# Side-chain swaps in a minibinder against a Halomonas DUF192 protein

The target is a DUF192 domain-containing protein from Halomonas.

Target sequence: MGYKSGKIYNLNSNEVLFSQSVCPEGFLARLRGLQWRAELNEDQAWWFRSCNSVHTFGMKFSLDVIHLSDNGMIIKIDEHIKKRRISFSSKGSTVVEIKAGLAASKGLKCGIFLGWSNA

Starting minibinder sequence: MSEEEELIDILYEMGEAAKDASEEEIRLIANLFNISFDDMERIVRFVKENNLSKYKTAAIMLAAYAAGAAGLKGEELEEEIEEAMRRVLRQ

The predicted pose of the binder on its target:
């Protein structure tokens, strides 16, 4: 299974939000996601391309899940999503998973634009 | 645990949860798999009615997930799912 390392930026401010981020490539890596991995720290995020839903089956910790439109705009945030759930947005094109609570503490809200840069 | 075993566990857990899922929850799983609601509902019924083992449940779920990820639609998708069901019953 393959994935890439990278960084996630706030495109409005050019601030690096998550410097140790992962983008899973391949359908099995995307299905597995964060399951059985260590809980994310404040610099870590997962970036799911071409994706409008993610699941938390097999997870042992909560997440904030951010849905982006096709141009990177935040259109939905599911904060503190519990295990064994599916987070979905019919208009979403990208999903970002971060440590629960970071969306609020970093002031992320609908209308902010996020971007990915390969490491 | 190997990544293959972790994937099997995830797929099995989803299949087991789907047995008691509401229609809305089945629609969410179908969307996650990129397949139609009707195809996912048929899989759920099959898993439930045949009381499949962990690996057989995971095999059906994996076949559906892979077919959706490959972009199969309509009759081609239905045939892939039906063949996976037939394989599981022959074992």
């Amino acid at each position: 299974m393959g994935y890439k390392s990278g960084k996630i930026y706030n495109l409005n401010s050019n601030e690096v939000l998550f410097s140790q981020s992962v983008c899973p490539e391949g359908f099995l890596a995307r299905l597995r996601g964060l399951q059985w991995r260590a809980e994310l720290n404040e610099d870590q995020a997962w970036w799911f391309r071409s994706c409008n839903s993610v699941h938390t089956f097999g997870m042992k910790f909560s997440l904030d899940v951010i849905h982006l439109s096709d141009n990177g705009m935040i259109i939905k945030i599911d904060e503190h999503i519990k295990k064994r759930r599916i987070s979905f947005s019919s208009k979403g094109s990208t999903v970002v998973e971060i440590k629960a609570g970071l969306a609020a503490s970093k002031g992320l809200k609908c209308g902010i634009f996020l971007g990915w840069s390969n490491a | 645990m190997s990544e293959e075993e972790e994937l099997i566990d995830i797929l099995y857990e989803m299949g087991e949860a789907a047995k008691d899922a509401s229609e809305e929850e089945i629609r969410l799983i179908a969307n996650l798999f990129n397949i139609s609601f009707d195809d996912m509902e048929r899989i759920v019924r099959f898993v439930k009615e045949n009381n499949l083992s962990k690996y057989k449940t995971a095999a059906i779920m994996l076949a559906a997930y892979a077919a959706g990820a490959a972009g199969l639609k309509g009759e081609e998708l239905e045939e892939e799912i039906e063949e996976a069901m037939r394989r599981v019953l022959r074992q």

All structures and outcomes described here come from model predictions, and none is an experimental measurement.

## Ile35 to Val

The first candidate shortens binder Ile35, a loop residue with no lasting contact with the target. Following the swap, the binder is predicted to bind far more weakly. No reliable pose emerges, and interface contacts do not explain the loss. The starting design remains the parent sequence, the best so far and the base for the next swap.

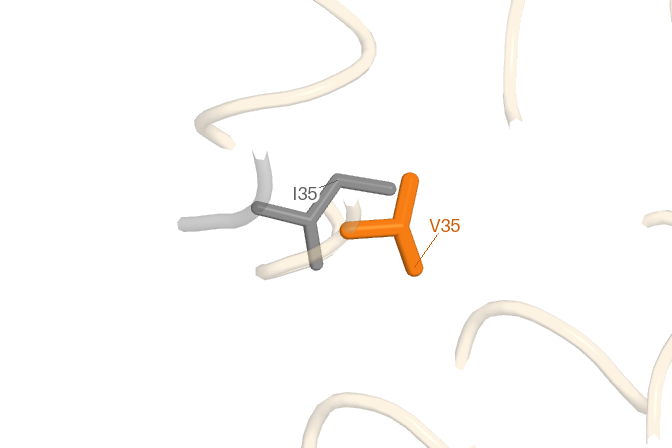
Ile35 to Val, with no target residue near enough to draw; close-ups show the old side chain in gray, the new one in orange and target residues in blue. In every panel, a dashed line is a polar contact in that particular model; a bond that most other predictions lack is treated as absent in the text.

## Tyr65 to Arg

Binder Tyr65, in helix 4, rests against target Phe27 and Leu31 and hydrogen-bonds to the Phe27 backbone. The complex with the Arg variant is predicted to be much less tight than that of the parent sequence. Its arrangement is uncertain. A flexible, charged side chain probably covers this hydrophobic patch less well than a ring does, and Tyr65 stays.

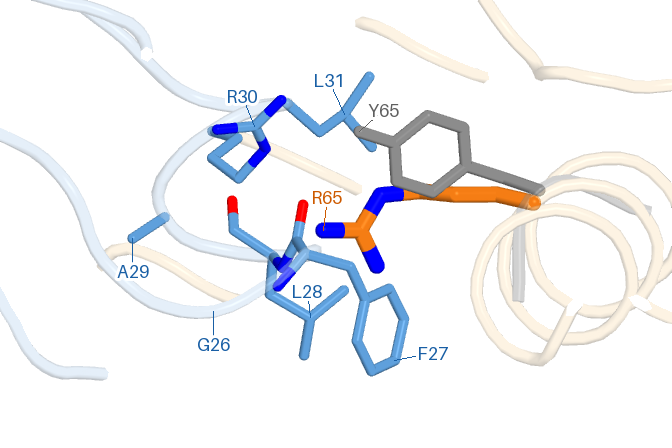
Tyr65 to Arg, overlaid on the earlier design's pose, with target Phe27, Leu28, Arg30 and Leu31.

## Leu32 to Arg

In helix 2, binder Leu32 lies against Ser53, Val54, His55 and Ile86 of the target's strands. Swapped into the parent sequence, Arg severely impairs predicted binding. The candidate has no dependable placement and is dropped. The site likely needs a close nonpolar fit, which a long, charged residue cannot supply.

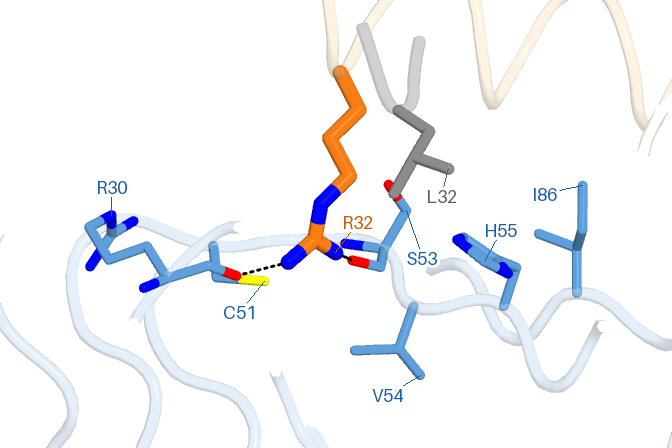
Leu32 to Arg, with target Ser53, Val54, His55 and Ile86.

## Asp9 to Leu

Binder Asp9, in helix 1, only grazes target Trp36. With Leu in its place, the binder is expected to bind more weakly. The model cannot settle on a pose, and so marginal a contact offers little explanation. Asp9 is retained.

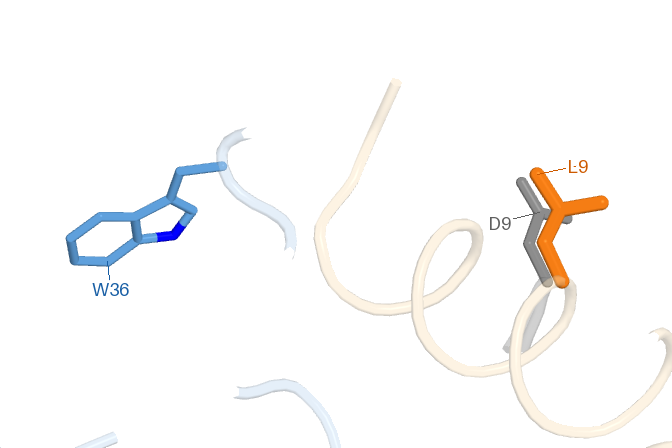
Asp9 to Leu, beside target Trp36.

## Leu7 to Ile

Binder Leu7, also in helix 1, contacts Leu28, Leu31 and Arg32 on a target helix. The Ile variant forms a tighter predicted complex than the parent sequence does. Ile7 touches only target Leu28, so added contact does not account for the gain. Branching closer to the backbone may help the helix sit against the target. This candidate becomes the parent sequence.

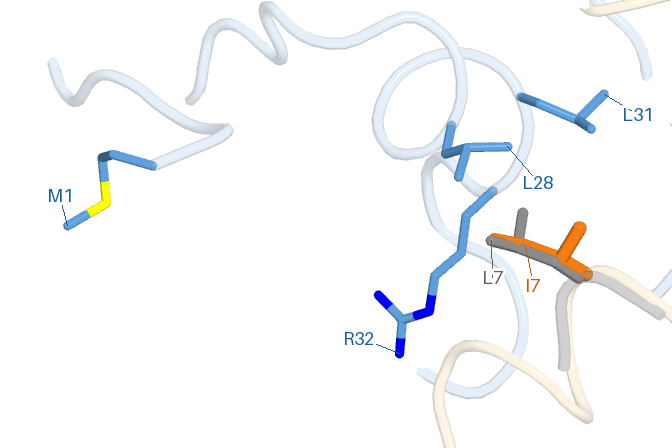
Leu7 to Ile, with target Leu28, Leu31 and Arg32.

## Leu32 to Ile

In the new parent sequence, binder Leu32 meets target Ser53, Val54 and His55. Introducing Ile sharply reduces predicted binding. No credible pose remains, and Leu32 is kept. Because Ile matches Leu in size and nonpolar character, this result and the one for Arg suggest that the site depends on the particular shape of leucine.

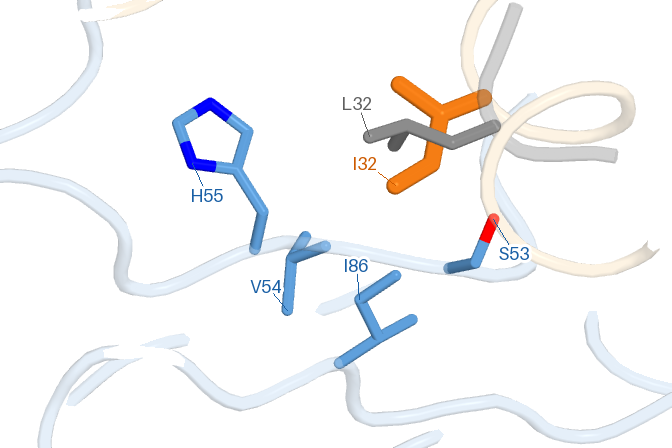
Leu32 to Ile, with target Ser53, Val54, His55 and Ile86.

## Glu13 to Lys

Binder Glu13, in helix 1, leans on target Phe57 and forms a salt bridge with target Arg84. After the swap to Lys, modelled binding is far weaker. The binder's position becomes unclear. Reversing the charge plausibly replaces attraction to Arg84 with repulsion, and the parent sequence keeps Glu13.

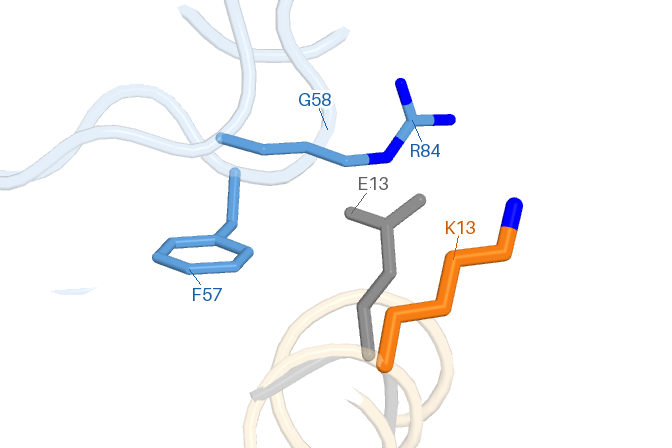
Glu13 to Lys, overlaid on the earlier design's pose, with target Phe57, Gly58 and Arg84.

## Ala17 to Val

One helical turn further along, binder Ala17 also touches target Phe57. The complex with the Val variant is predicted to be about as tight as that of the parent sequence. Val17 makes the same contact, which suggests room for a slightly larger nonpolar group but no benefit from it. The swap is not carried forward.

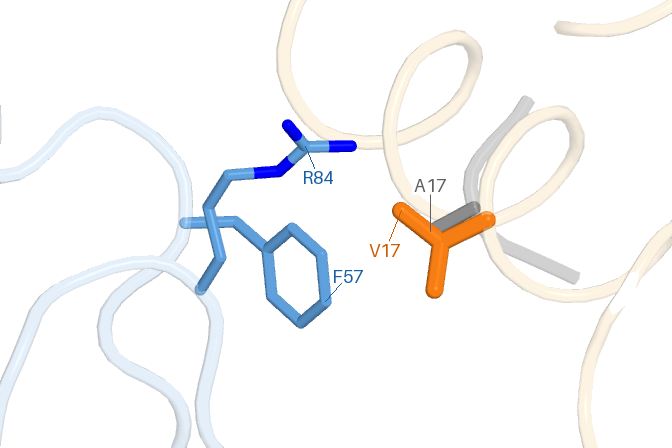
Ala17 to Val, with target Phe57 and Arg84.

## Glu6 to Tyr

Binder Glu6, in helix 1, forms a salt bridge with target Arg32 and lies against target Trp36. Placed in the parent sequence, Tyr boosts predicted binding. Tyr6 contacts target Arg32, Trp36 and Gly58 and hydrogen-bonds to the Gly58 backbone. Nearby, binder Glu3 gains contact with Trp36, while binder Asp9 and Ile10 lose it, and Ile10 also leaves target Gln35. The broad ring and the reach of its hydroxyl probably outweigh the lost salt bridge. The parent sequence now carries Tyr6 and Ile7.

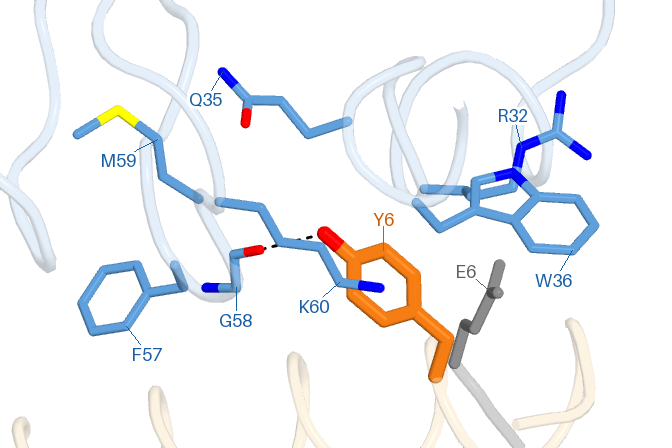
Glu6 to Tyr, with target Arg32, Trp36 and Gly58.

## Ile29 to Asp

Binder Ile29, in helix 2, sits against target Ile86. Following the swap to Asp, the binder is predicted to bind much more weakly. No well-defined complex results, and the candidate is set aside. A carboxylate is costly to remove from water and likely makes a poor partner for this hydrophobic surface.

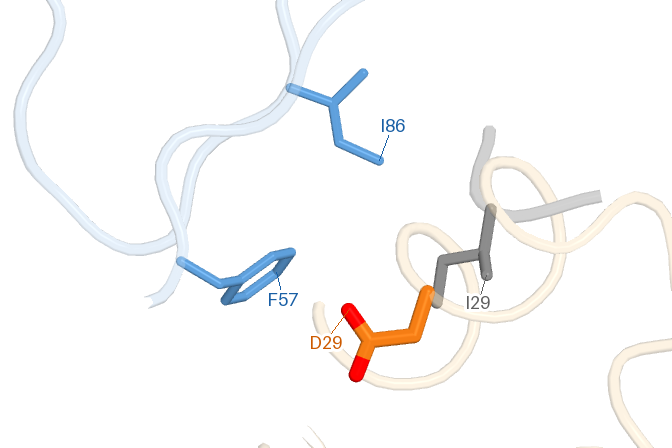
Ile29 to Asp, with target Phe57 and Ile86.

## Ile7 to Leu

This candidate restores the original residue at binder position 7, where Ile now contacts target Leu28 and Arg32. Its complex is computed to be far less tight than that of the parent sequence. The pose is no longer trustworthy, and Ile7 stays. Both comparisons at this position favor Ile, and the wider gap here hints that its shape matters more with Tyr6 alongside.

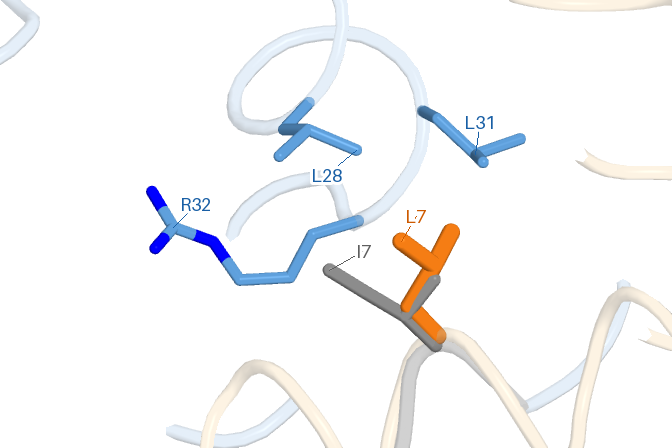
Ile7 to Leu, overlaid on the earlier design's pose, with target Leu28, Leu31 and Arg32.

## Leu62 to Val

Binder Leu62, in helix 4, just brushes target Phe27 and Leu28. Substituting Val greatly impairs predicted binding. The model finds no convincing pose, a larger effect than such light contacts explain. Leu62 may support the binder's own helical packing, and it is retained.

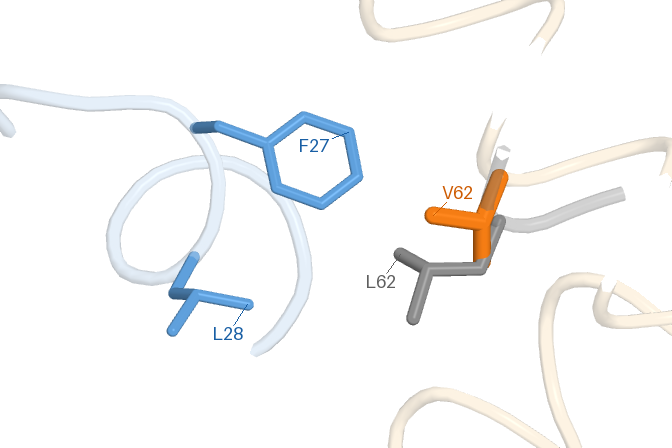
Leu62 to Val, with target Phe27 and Leu28.

## Glu3 to Asp

Near the start of helix 1, binder Glu3 touches target Arg32 and Trp36 and forms a salt bridge with Arg32. With Asp here, the binder is expected to bind more weakly. Asp3 preserves both the packing and the salt bridge with Arg32 but no longer touches Trp36. The shorter reach may account for the decline, and Glu3 stays.

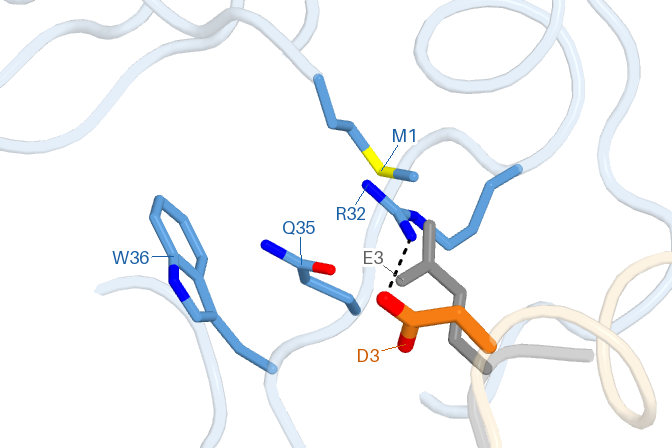
Glu3 to Asp, with target Arg32 and Trp36.

## Met14 to Thr

Binder Met14 extends from helix 1 to target His55 and Phe57. The Thr variant gives a much looser predicted complex than the parent sequence. Its binding mode is unresolved. Thr is shorter, more polar and less suited to a helix, so it probably cannot fill the space against these rings. Met14 is kept.

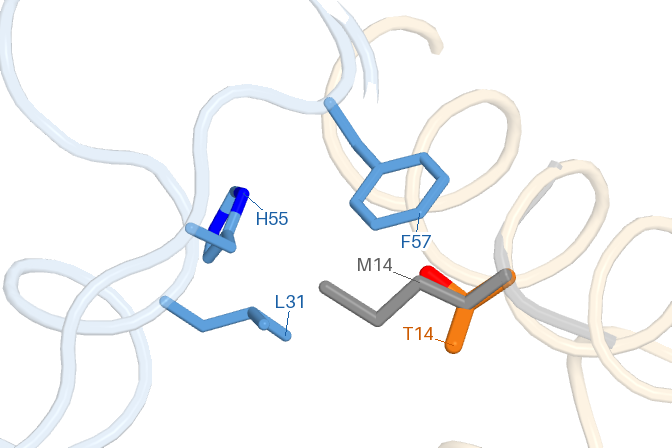
Met14 to Thr, overlaid on the earlier design's pose, with target Leu31, His55 and Phe57.

## Ile29 to Phe

This candidate places an aromatic ring at binder position 29, where Ile contacts target Ile86. Swapped into the parent sequence, Phe strengthens predicted binding. Phe29 keeps the Ile86 contact and also reaches target Phe57. Elsewhere, binder Ile7 loses contact with target Leu28, and binder Asn31 loses its hydrogen bond to target Asn52. Together with the Asp result, this suggests that the site rewards nonpolar bulk spanning Phe57 and Ile86. Phe29 joins the parent sequence.

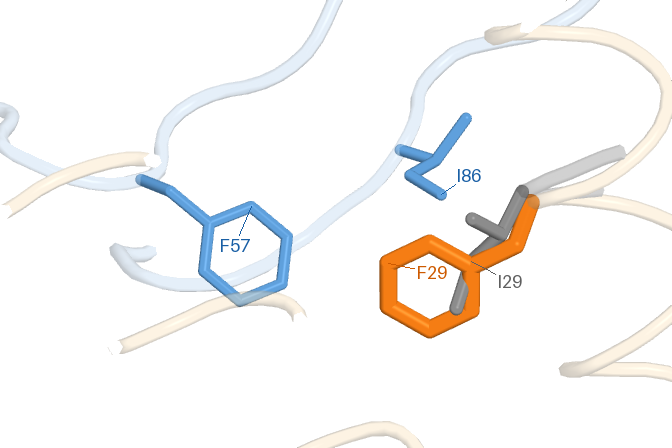
Ile29 to Phe, with target Phe57 and Ile86.

## Tyr65 to Asp

Binder Tyr65 still lies against target Phe27 and Leu31. After the swap to Asp, modelled binding is weaker. Asp65 forms a salt bridge with target Arg30 and touches Leu31, but the Phe27 contact is gone. Since both Arg and Asp fare worse than Tyr, aromatic coverage of Phe27 appears to be worth more than either charge. Tyr65 stays.

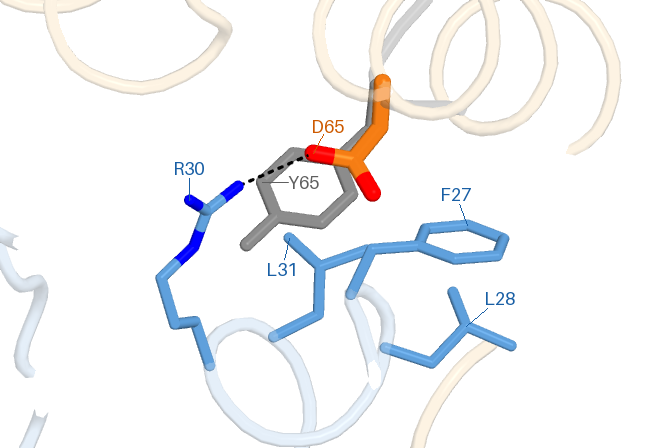
Tyr65 to Asp, with target Phe27, Arg30 and Leu31.

## The resulting design

The best design combines Glu6 to Tyr, Leu7 to Ile and Ile29 to Phe. It is predicted to bind far more strongly than the starting design, and its interface is modelled with confidence.

Final sequence: MSEEEYIIDILYEMGEAAKDASEEEIRLFANLFNISFDDMERIVRFVKENNLSKYKTAAIMLAAYAAGAAGLKGEELEEEIEEAMRRVLRQ

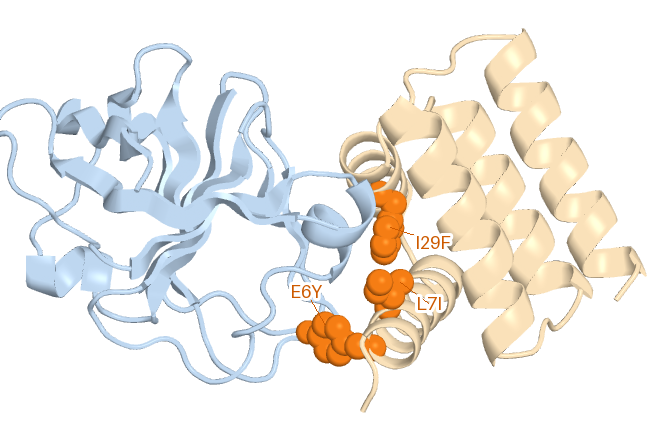
The whole final complex, with the target in pale blue, the binder in pale orange and the side chains that differ from the start as orange spheres.

## What the target wants from a binder

The predictions favor a largely nonpolar interface spread over three binder helices. On helix 1, binder Ile10, Met14 and Ala17 gather around target Phe57, with Ile10 and Met14 also touching target His55. Position 14 prefers the long Met to Thr, while position 17 accepts Ala or Val. Around target Arg32, the favored binder residues are Ile7 and Tyr6, which also hydrogen-bonds to the target's Gly58 backbone. Acidic residues suit the target's arginines, with binder Glu3 pairing with Arg32 and binder Glu13 with Arg84.

On helix 2, the predictions favor Leu32 against target Ser53, Val54, His55 and Ile86, and an aromatic Phe29 bridging target Phe57 and Ile86. On helix 4, they favor the Tyr65 ring over target Phe27 and Leu31. Binder Leu11, Leu28, Asn31, Ala66 and Ala69 also contact the target but are untested.

The predictions disfavor the charged residues tried at binder positions 29, 32 and 65, a positive charge at 13 and a shorter acid at 3. They also argue against assuming that similar residues are interchangeable or that peripheral ones are free to vary: Leu7, Leu9, Ile32, Val35 and Val62 in the binder all weaken modelled binding.